Nanobody substitutions against a Selenomonadales cytotoxin

The site on this target, a cytotoxin from Selenomonadales or possibly one domain of it, mixes two kinds of chemistry. Acidic and basic side chains crowd a helical surface, next to hydrophobic residues and a strand with accessible backbone groups. A binder has to cover the nonpolar parts without leaving charges or hydrogen-bonding groups buried and unpartnered.

Target sequence: MPKISRSDKFIKELRKLVGKGVLTIEQVEKFLRLIEENPRHPSLRIKKIQGTADIFEASVNMSVRVSFQYIKPDTVYLRNIGEHDMTLKRP

Starting nanobody (VHH): QVQLVESGGGLVQAGGSLRLSCAASGSISSPSRMGWYRQAPGKERELVAAIIGGSRTNYADSVKGRFTISRDNAKNTVYLQMNSLKPEDTAVYYCNFSSLLLRLEFGPGASYWGKGTPVTVSS

A model of the two together, with the target as the first chain:
Amino acid sequence: MPKISRSDKFIKELRKLVGKGVLTIEQVEKFLRLIEENPRHPSLRIKKIQGTADIFEASVNMSVRVSFQYIKPDTVYLRNIGEHDMTLKRP
Amino acid sequence: QVQLVESGGGLVQAGGSLRLSCAASGSISSPSRMGWYRQAPGKERELVAAIIGGSRTNYADSVKGRFTISRDNAKNTVYLQMNSLKPEDTAVYYCNFSSLLLRLEFGPGASYWGKGTPVTVSS
């Protein structure tokens, strides 16, 4: 199972989204567990972000996305979380 | 935050049974980890049993087959059924809560602990 780490910015962004009501703690916990245990689950909709070498995007819910990287040997590094268009601009 | 309140401890004769309960207050997500640890006098705190989500369990070898952890998500409560108790099971039993988000936010050791409930098994 991968280790999951994150930028400090990711936590700040997550708190804002929860405060706005567009993201729930339950949704975040389910997302994190899928990344850890079933990263091929179709609901994650993982895709590589165009114009980057190794930054990927996953879906948390209908409107919220996470950008992340795979870091050797076994880490998923969560970079940003935001509503759809924001993560594409600042992967 | 999360507060944990244990109950069900006490004095019991060897071979007897006890059921520990841990009620959680505050927001707990259903995929979180809850568990029981124990600490005997002069020893380090050790894992007894853990449950992740609704069904994924892990037991210390010393309690396998005798203890059963279960969880009622509707009541935010975890239970430890302790059967065939031995004097070696004498300890203070602590409830513990952790989650992936809690550890992601505050580090890999982040969790909440109850105050503990003492269990004494006499011979």

All structures and binding outcomes here are computed predictions, with no affinity measurements behind them. Numbering is sequential along each chain and follows no antibody scheme. Substitutions are always in the binder, and each mutant is built on the running best and compared with it.

In the starting model, binder CDR1 lies against target E26, E29 and R33, and CDR2 reaches target E37. CDR3 runs from target E29 across the hydrophobic residues to the strand carrying R6.

Mutant 1. P to E at position 31 (CDR1) and L to E at position 104 (CDR3) give what is probably a much weaker binder than the starting design. Binder P31 packs against target E26 and E29, while L104 covers target I4, S5, R6 and L32. The mutant has no reliable docked structure. Plausibly one new carboxylate is repelled by the acidic pair and the other is costly to bury.

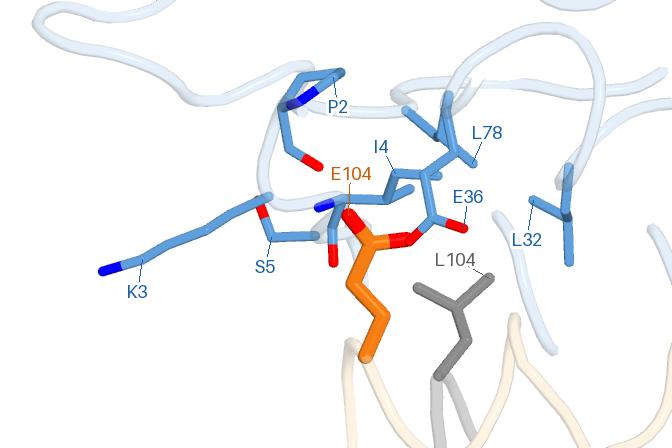
L to E at position 104, overlaid on the earlier pose near target I4, S5 and L32, with the old side chain gray, the new one orange and target residues blue. The close-ups each come from a single predicted structure, whose polar contacts are dashed; the text goes by what most predictions agree on, which may be fewer bonds.

Mutant 2. With S to N at position 30 and P to Y at position 31, both in CDR1, the predicted consequence for complex formation is a large gain. Binder N30 hydrogen-bonds to target E26 through backbone, and binder S29 gains a bond to the same glutamate. Y31 keeps the proline's contacts, including a backbone bond to target R33, and adds packing on target K30. The ring may cover the aliphatic stems of these charged residues well, although the two substitutions share the credit. This becomes the running best.

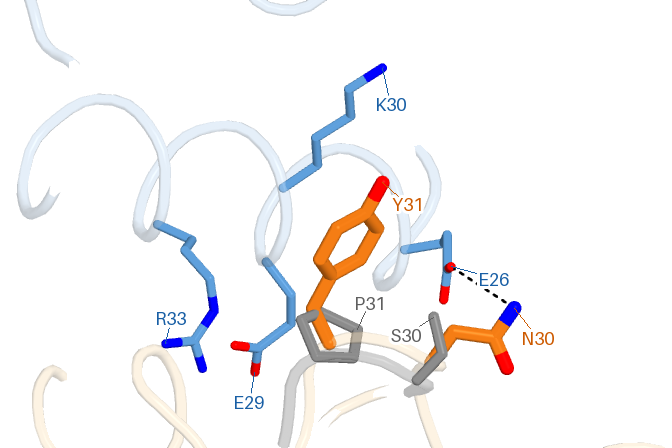
P to Y at position 31 and S to N at position 30, with target E26, E29, K30 and R33.

Mutant 3. With R to Q at position 56 (CDR2) and L to I at position 101 (CDR3), the interface is predicted to bind worse. Binder R56 forms a salt bridge with target E37, despite lying near the like-charged R33, whereas Q56 finds no lasting partner. I101 retains target I25 and V28 but exchanges packing on L14 for E29. The lost bridge and shorter hydrophobic reach may outweigh a new contact between binder L104 and target F10.

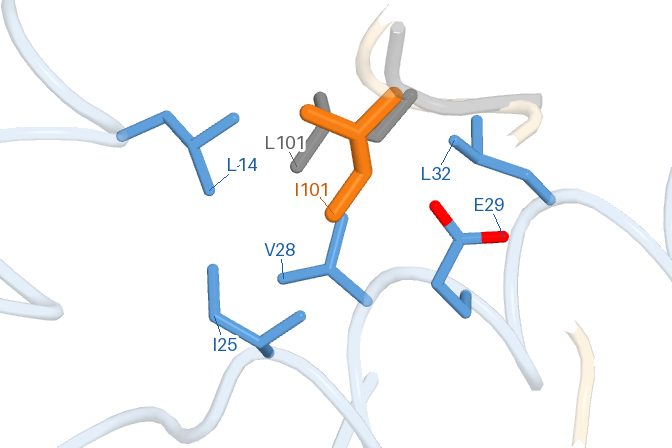
L to I at position 101, with target L14, I25, V28, E29 and L32.

Mutant 4. S to R at position 99 and L to F at position 101, both in CDR3, are likely a major setback. Binder S99 hydrogen-bonds to target E29, and L101 nestles against target L14, I25 and V28. The model cannot place the mutant with confidence. Arginine complements glutamate in charge, but both new side chains may be too bulky here.

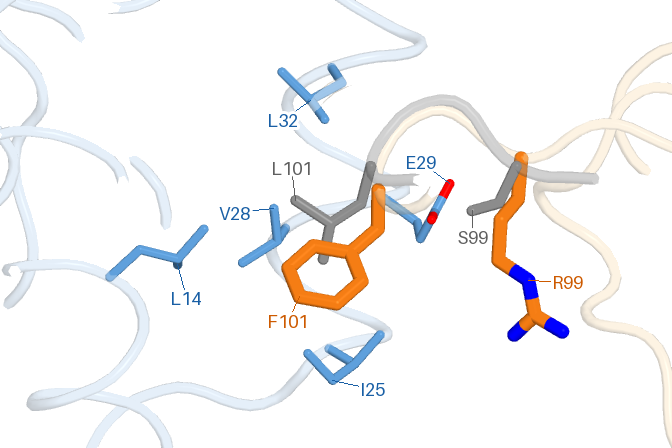
L to F at position 101 and S to R at position 99, near target L14, I25, V28 and E29.

Mutant 5. Here S to Q at position 99, L to I at position 101 and L to R at position 104 sharply lower predicted binding. No dependable complex emerges. Glutamine may be too long to reproduce the serine's bond to target E29, and arginine would bring positive charge to target L32 and R6. I101 is compatible with docking in mutant 3, so it seems an incomplete explanation.

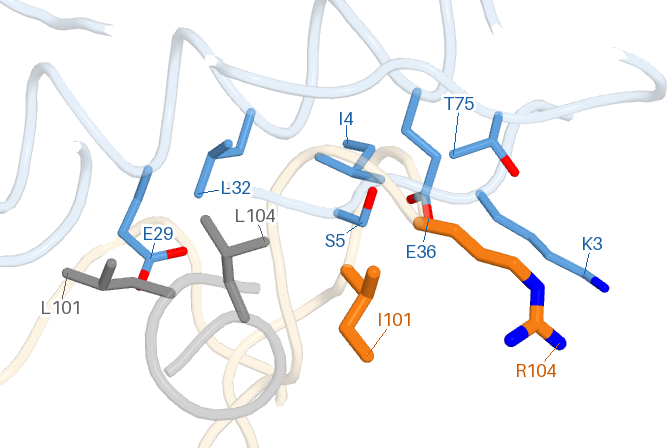
L to R at position 104 and L to I at position 101, overlaid on the earlier pose near target I4, S5, E29 and L32.

Mutant 6. Predicted binding after Y to I at position 31, L to F at position 100 and L to I at position 101 is much weaker. In the running best, binder Y31 spans target E26, E29 and K30, and L100 in CDR3 rests on target L32 and R33. The mutant's placement is uncertain. All three replacements are hydrophobic, which suggests that shape matters as well as nonpolar character.

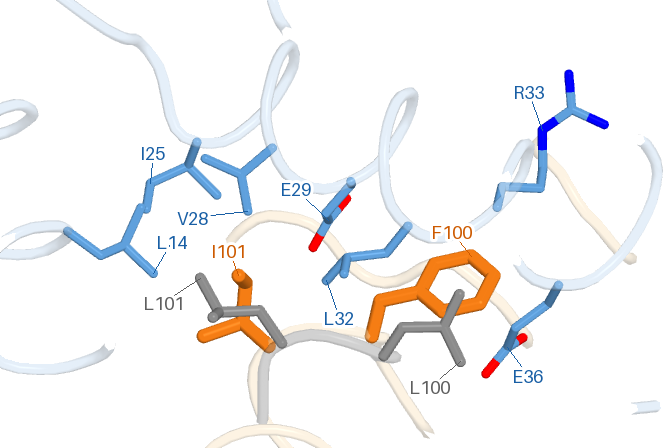
L to F at position 100 and L to I at position 101, near target I25, E29, L32 and R33.

Mutant 7. Versus the running best, the variant with N to S at position 30, L to V at position 100 and L to P at position 104 is probably far weaker. It yields no convincing complex. Serine restores the starting residue beside target E26, and valine shortens the side chain facing target L32. Proline lacks an amide hydrogen and restricts the backbone, which could disrupt the bond between position 104 and target R6.

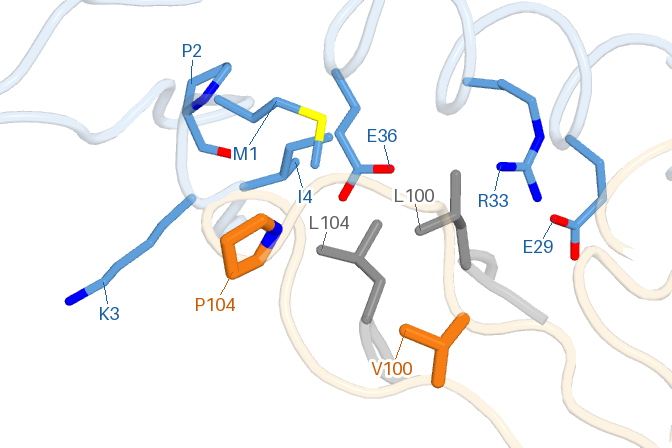
L to P at position 104 and L to V at position 100, overlaid on the earlier pose near target I4, E29 and R33.

Mutant 8. For S to D at position 99 and L to K at position 101, the computed effect on complex formation is a large loss. No binding mode is well supported. Aspartate would face the like-charged target E29, where serine can donate a hydrogen bond. Lysine would carry a charge toward target L14, I25 and V28, which cannot compensate for the water it sheds.

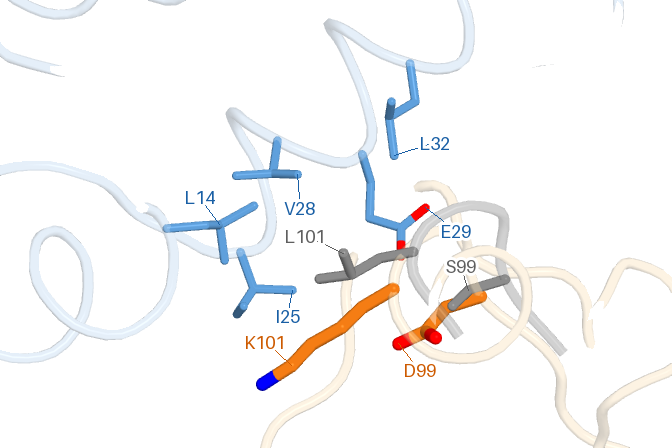
L to K at position 101 and S to D at position 99, near target L14, I25, V28 and E29.

Mutant 9. With R to N at position 56 and S to G at position 99, the interface is expected to bind far worse. The mutant still docks, and binder L101 adds packing on target E29. However, N56 makes no persistent contact and G99 only grazes E29. Losing both the salt bridge to target E37 and the serine's hydrogen bond is the likely cost.

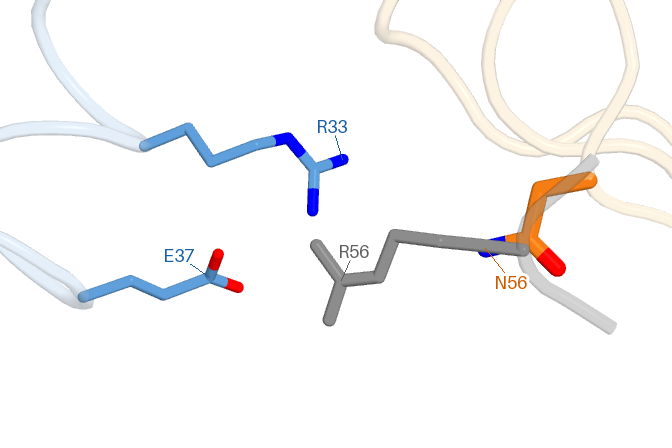
R to N at position 56, with target R33 and E37.

Mutant 10. L to N at position 100 and L to E at position 104 are likely a severe setback for binding. The two binder leucines both pack on target L32, and without them the model settles on no trustworthy arrangement. An amide and a carboxylate are presumably poor covers for this nonpolar surface.

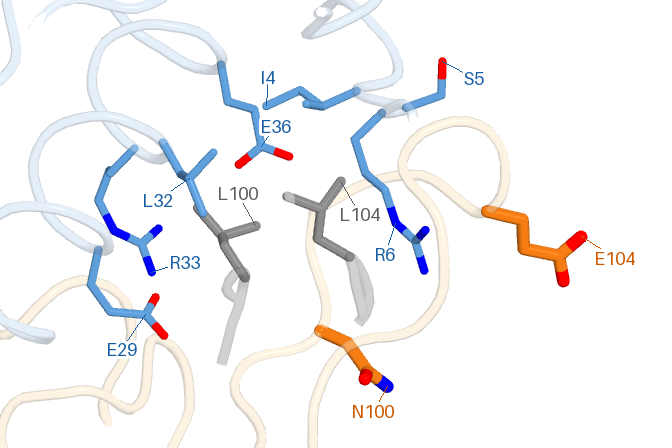
L to E at position 104 and L to N at position 100, overlaid on the earlier pose near target I4, R6, L32 and R33.

Mutant 11. Here Y to H at position 31, I to V at position 52 (CDR2) and E to D at position 105 (CDR3) greatly lower predicted binding. Binder H31 retains the tyrosine's contacts and adds a hydrogen bond to target E26. D105 preserves the backbone bond to target R6, the packing on I11 and the salt bridge with R15. The shorter V52 hardly reaches target R33, against which I52 packs. These modest differences do not explain so large a drop.

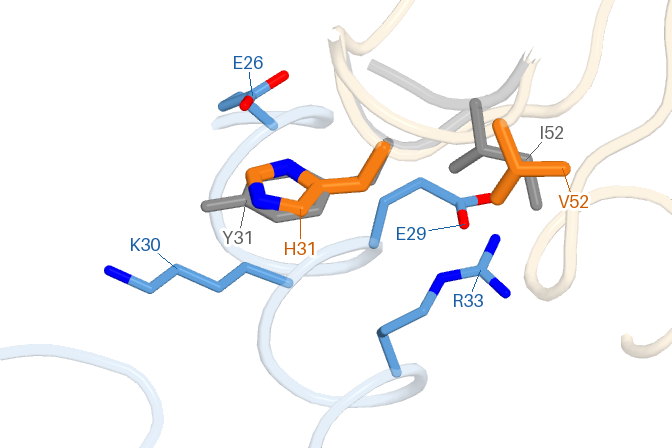
Y to H at position 31 and I to V at position 52, with target E26, E29, K30 and R33.

Mutant 12. Binding after I to W at position 52, L to G at position 102 and L to S at position 104 is predicted to be far weaker. The docking is unresolved. Tryptophan may crowd target R33, and serine would leave target I4 and L32 less covered. Binder L102 only brushes target E29, but glycine there could loosen CDR3.

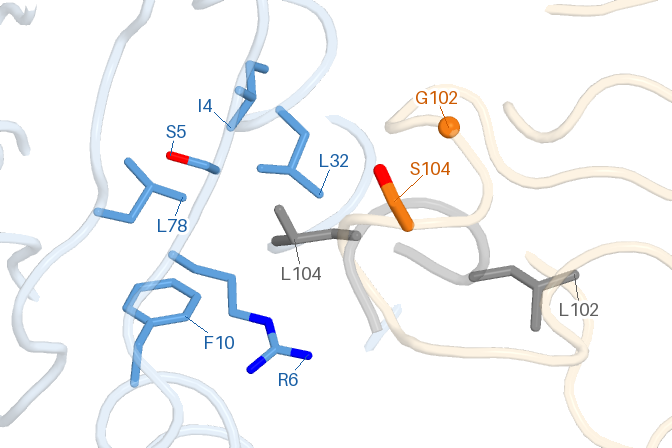
L to S at position 104 and L to G at position 102, near target I4, R6, F10, L32 and L78.

Mutant 13. Versus the running best, the variant with L to P at position 100, R to N at position 103 and E to V at position 105 is probably the stronger binder. Binder P100 packs on target E29, L32 and R33 but lacks the leucine's backbone bond to E29. Neither residue at 103 holds a contact. V105 keeps the backbone bond to target R6 while giving up I11 and the R15 salt bridge.

Nearby, binder S29 switches its hydrogen bond from target E26 to E29, Y31 adds packing on target R33, and L101 exchanges target V28 for E29. The contacts alone do not account for the gain, though proline may stiffen CDR3 in a useful shape. All three substitutions enter the running best.

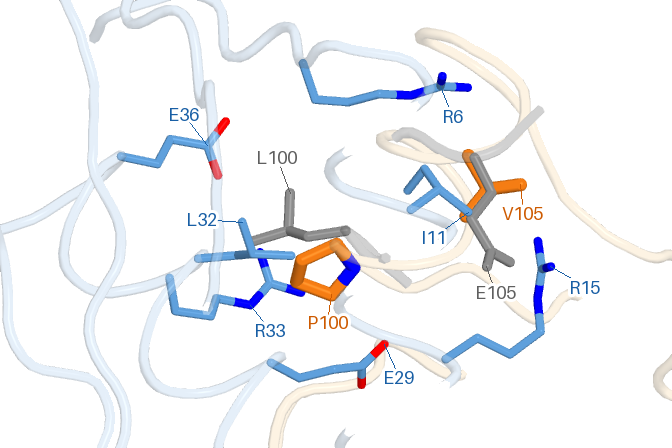
L to P at position 100 and E to V at position 105, near target R6, R15, E29, L32 and R33.

Mutant 14. S to Y at position 29 (CDR1), S to N at position 99 and V to I at position 105 bring a large predicted loss in complex formation. Both binder serines hydrogen-bond to target E29, and V105 bonds through backbone to target R6. The mutant has no credible docked model, perhaps because larger side chains cannot approach that glutamate as the serines do.

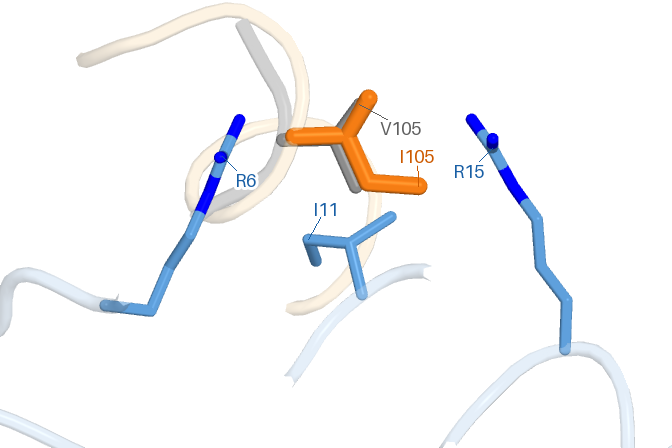
V to I at position 105, with target R6, I11 and R15.

Mutant 15. With S to N at position 29, R to K at position 56 and L to Y at position 104, the modelled interface binds much worse. Binder L104 by now sits among target I4, S5, R6, F10, L32 and L78, where a tyrosine may not fit. Lysine keeps the charge facing target E37 with less reach, and asparagine alters a partner of target E29. No reliable structure shows which change matters most.

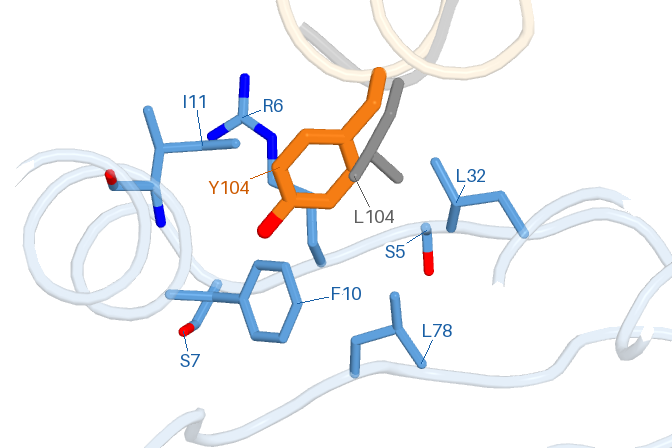
L to Y at position 104, overlaid on the earlier pose near target R6, F10, L32 and L78.

Mutant 16. S to D at position 29 and L to I at position 101 are likely a large step back. The model finds no secure placement. Aspartate would put negative charge beside target E26 and E29, and isoleucine moves the branch point of a side chain that packs on target I25 and E29. Charge repulsion is a plausible cause, but it is not isolated.

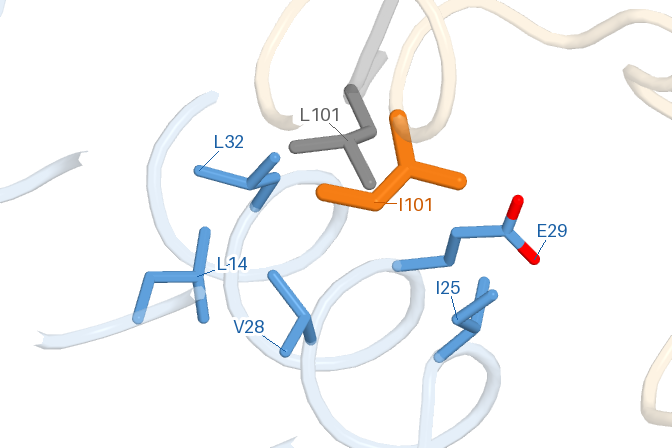
L to I at position 101, with target L14, I25, V28, E29 and L32.

The best design overall is mutant 13, which carries N30, Y31, P100, N103 and V105. Its interface is modelled with confidence, and it is predicted to bind far better than the starting nanobody.

Final sequence: QVQLVESGGGLVQAGGSLRLSCAASGSISNYSRMGWYRQAPGKERELVAAIIGGSRTNYADSVKGRFTISRDNAKNTVYLQMNSLKPEDTAVYYCNFSSPLLNLVFGPGASYWGKGTPVTVSS

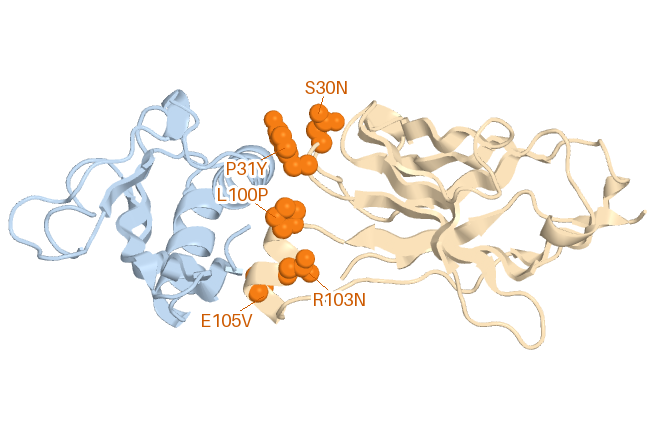
The whole final complex, with the target pale blue, the binder pale orange and side chains that differ from the start as orange spheres.

Every mutant combines substitutions, so preferences at single positions remain inferences. On the charged helix, the predictions favor small hydroxyl side chains at binder positions 29 and 99, both bonding to target E29. They also favor N30 paired with Y31, whose ring lies across target E26, E29, K30 and R33. In CDR2, I52 packs on target R33 and arginine at 56 pairs with target E37.

In CDR3, the predictions favor leucine at 101 against target I25 and at 104 among target I4, F10, L32 and L78. Backbone bonds tie 101 to target E29, and 104 and 105 to target R6. Proline at 100 is favored in combination with N103 and V105, a set that does without the salt bridge to target R15. The changes to avoid are acidic residues facing target E26 and E29, larger residues in place of the serines at 29 and 99, loss of R56, and charged or differently shaped replacements for L101 and L104.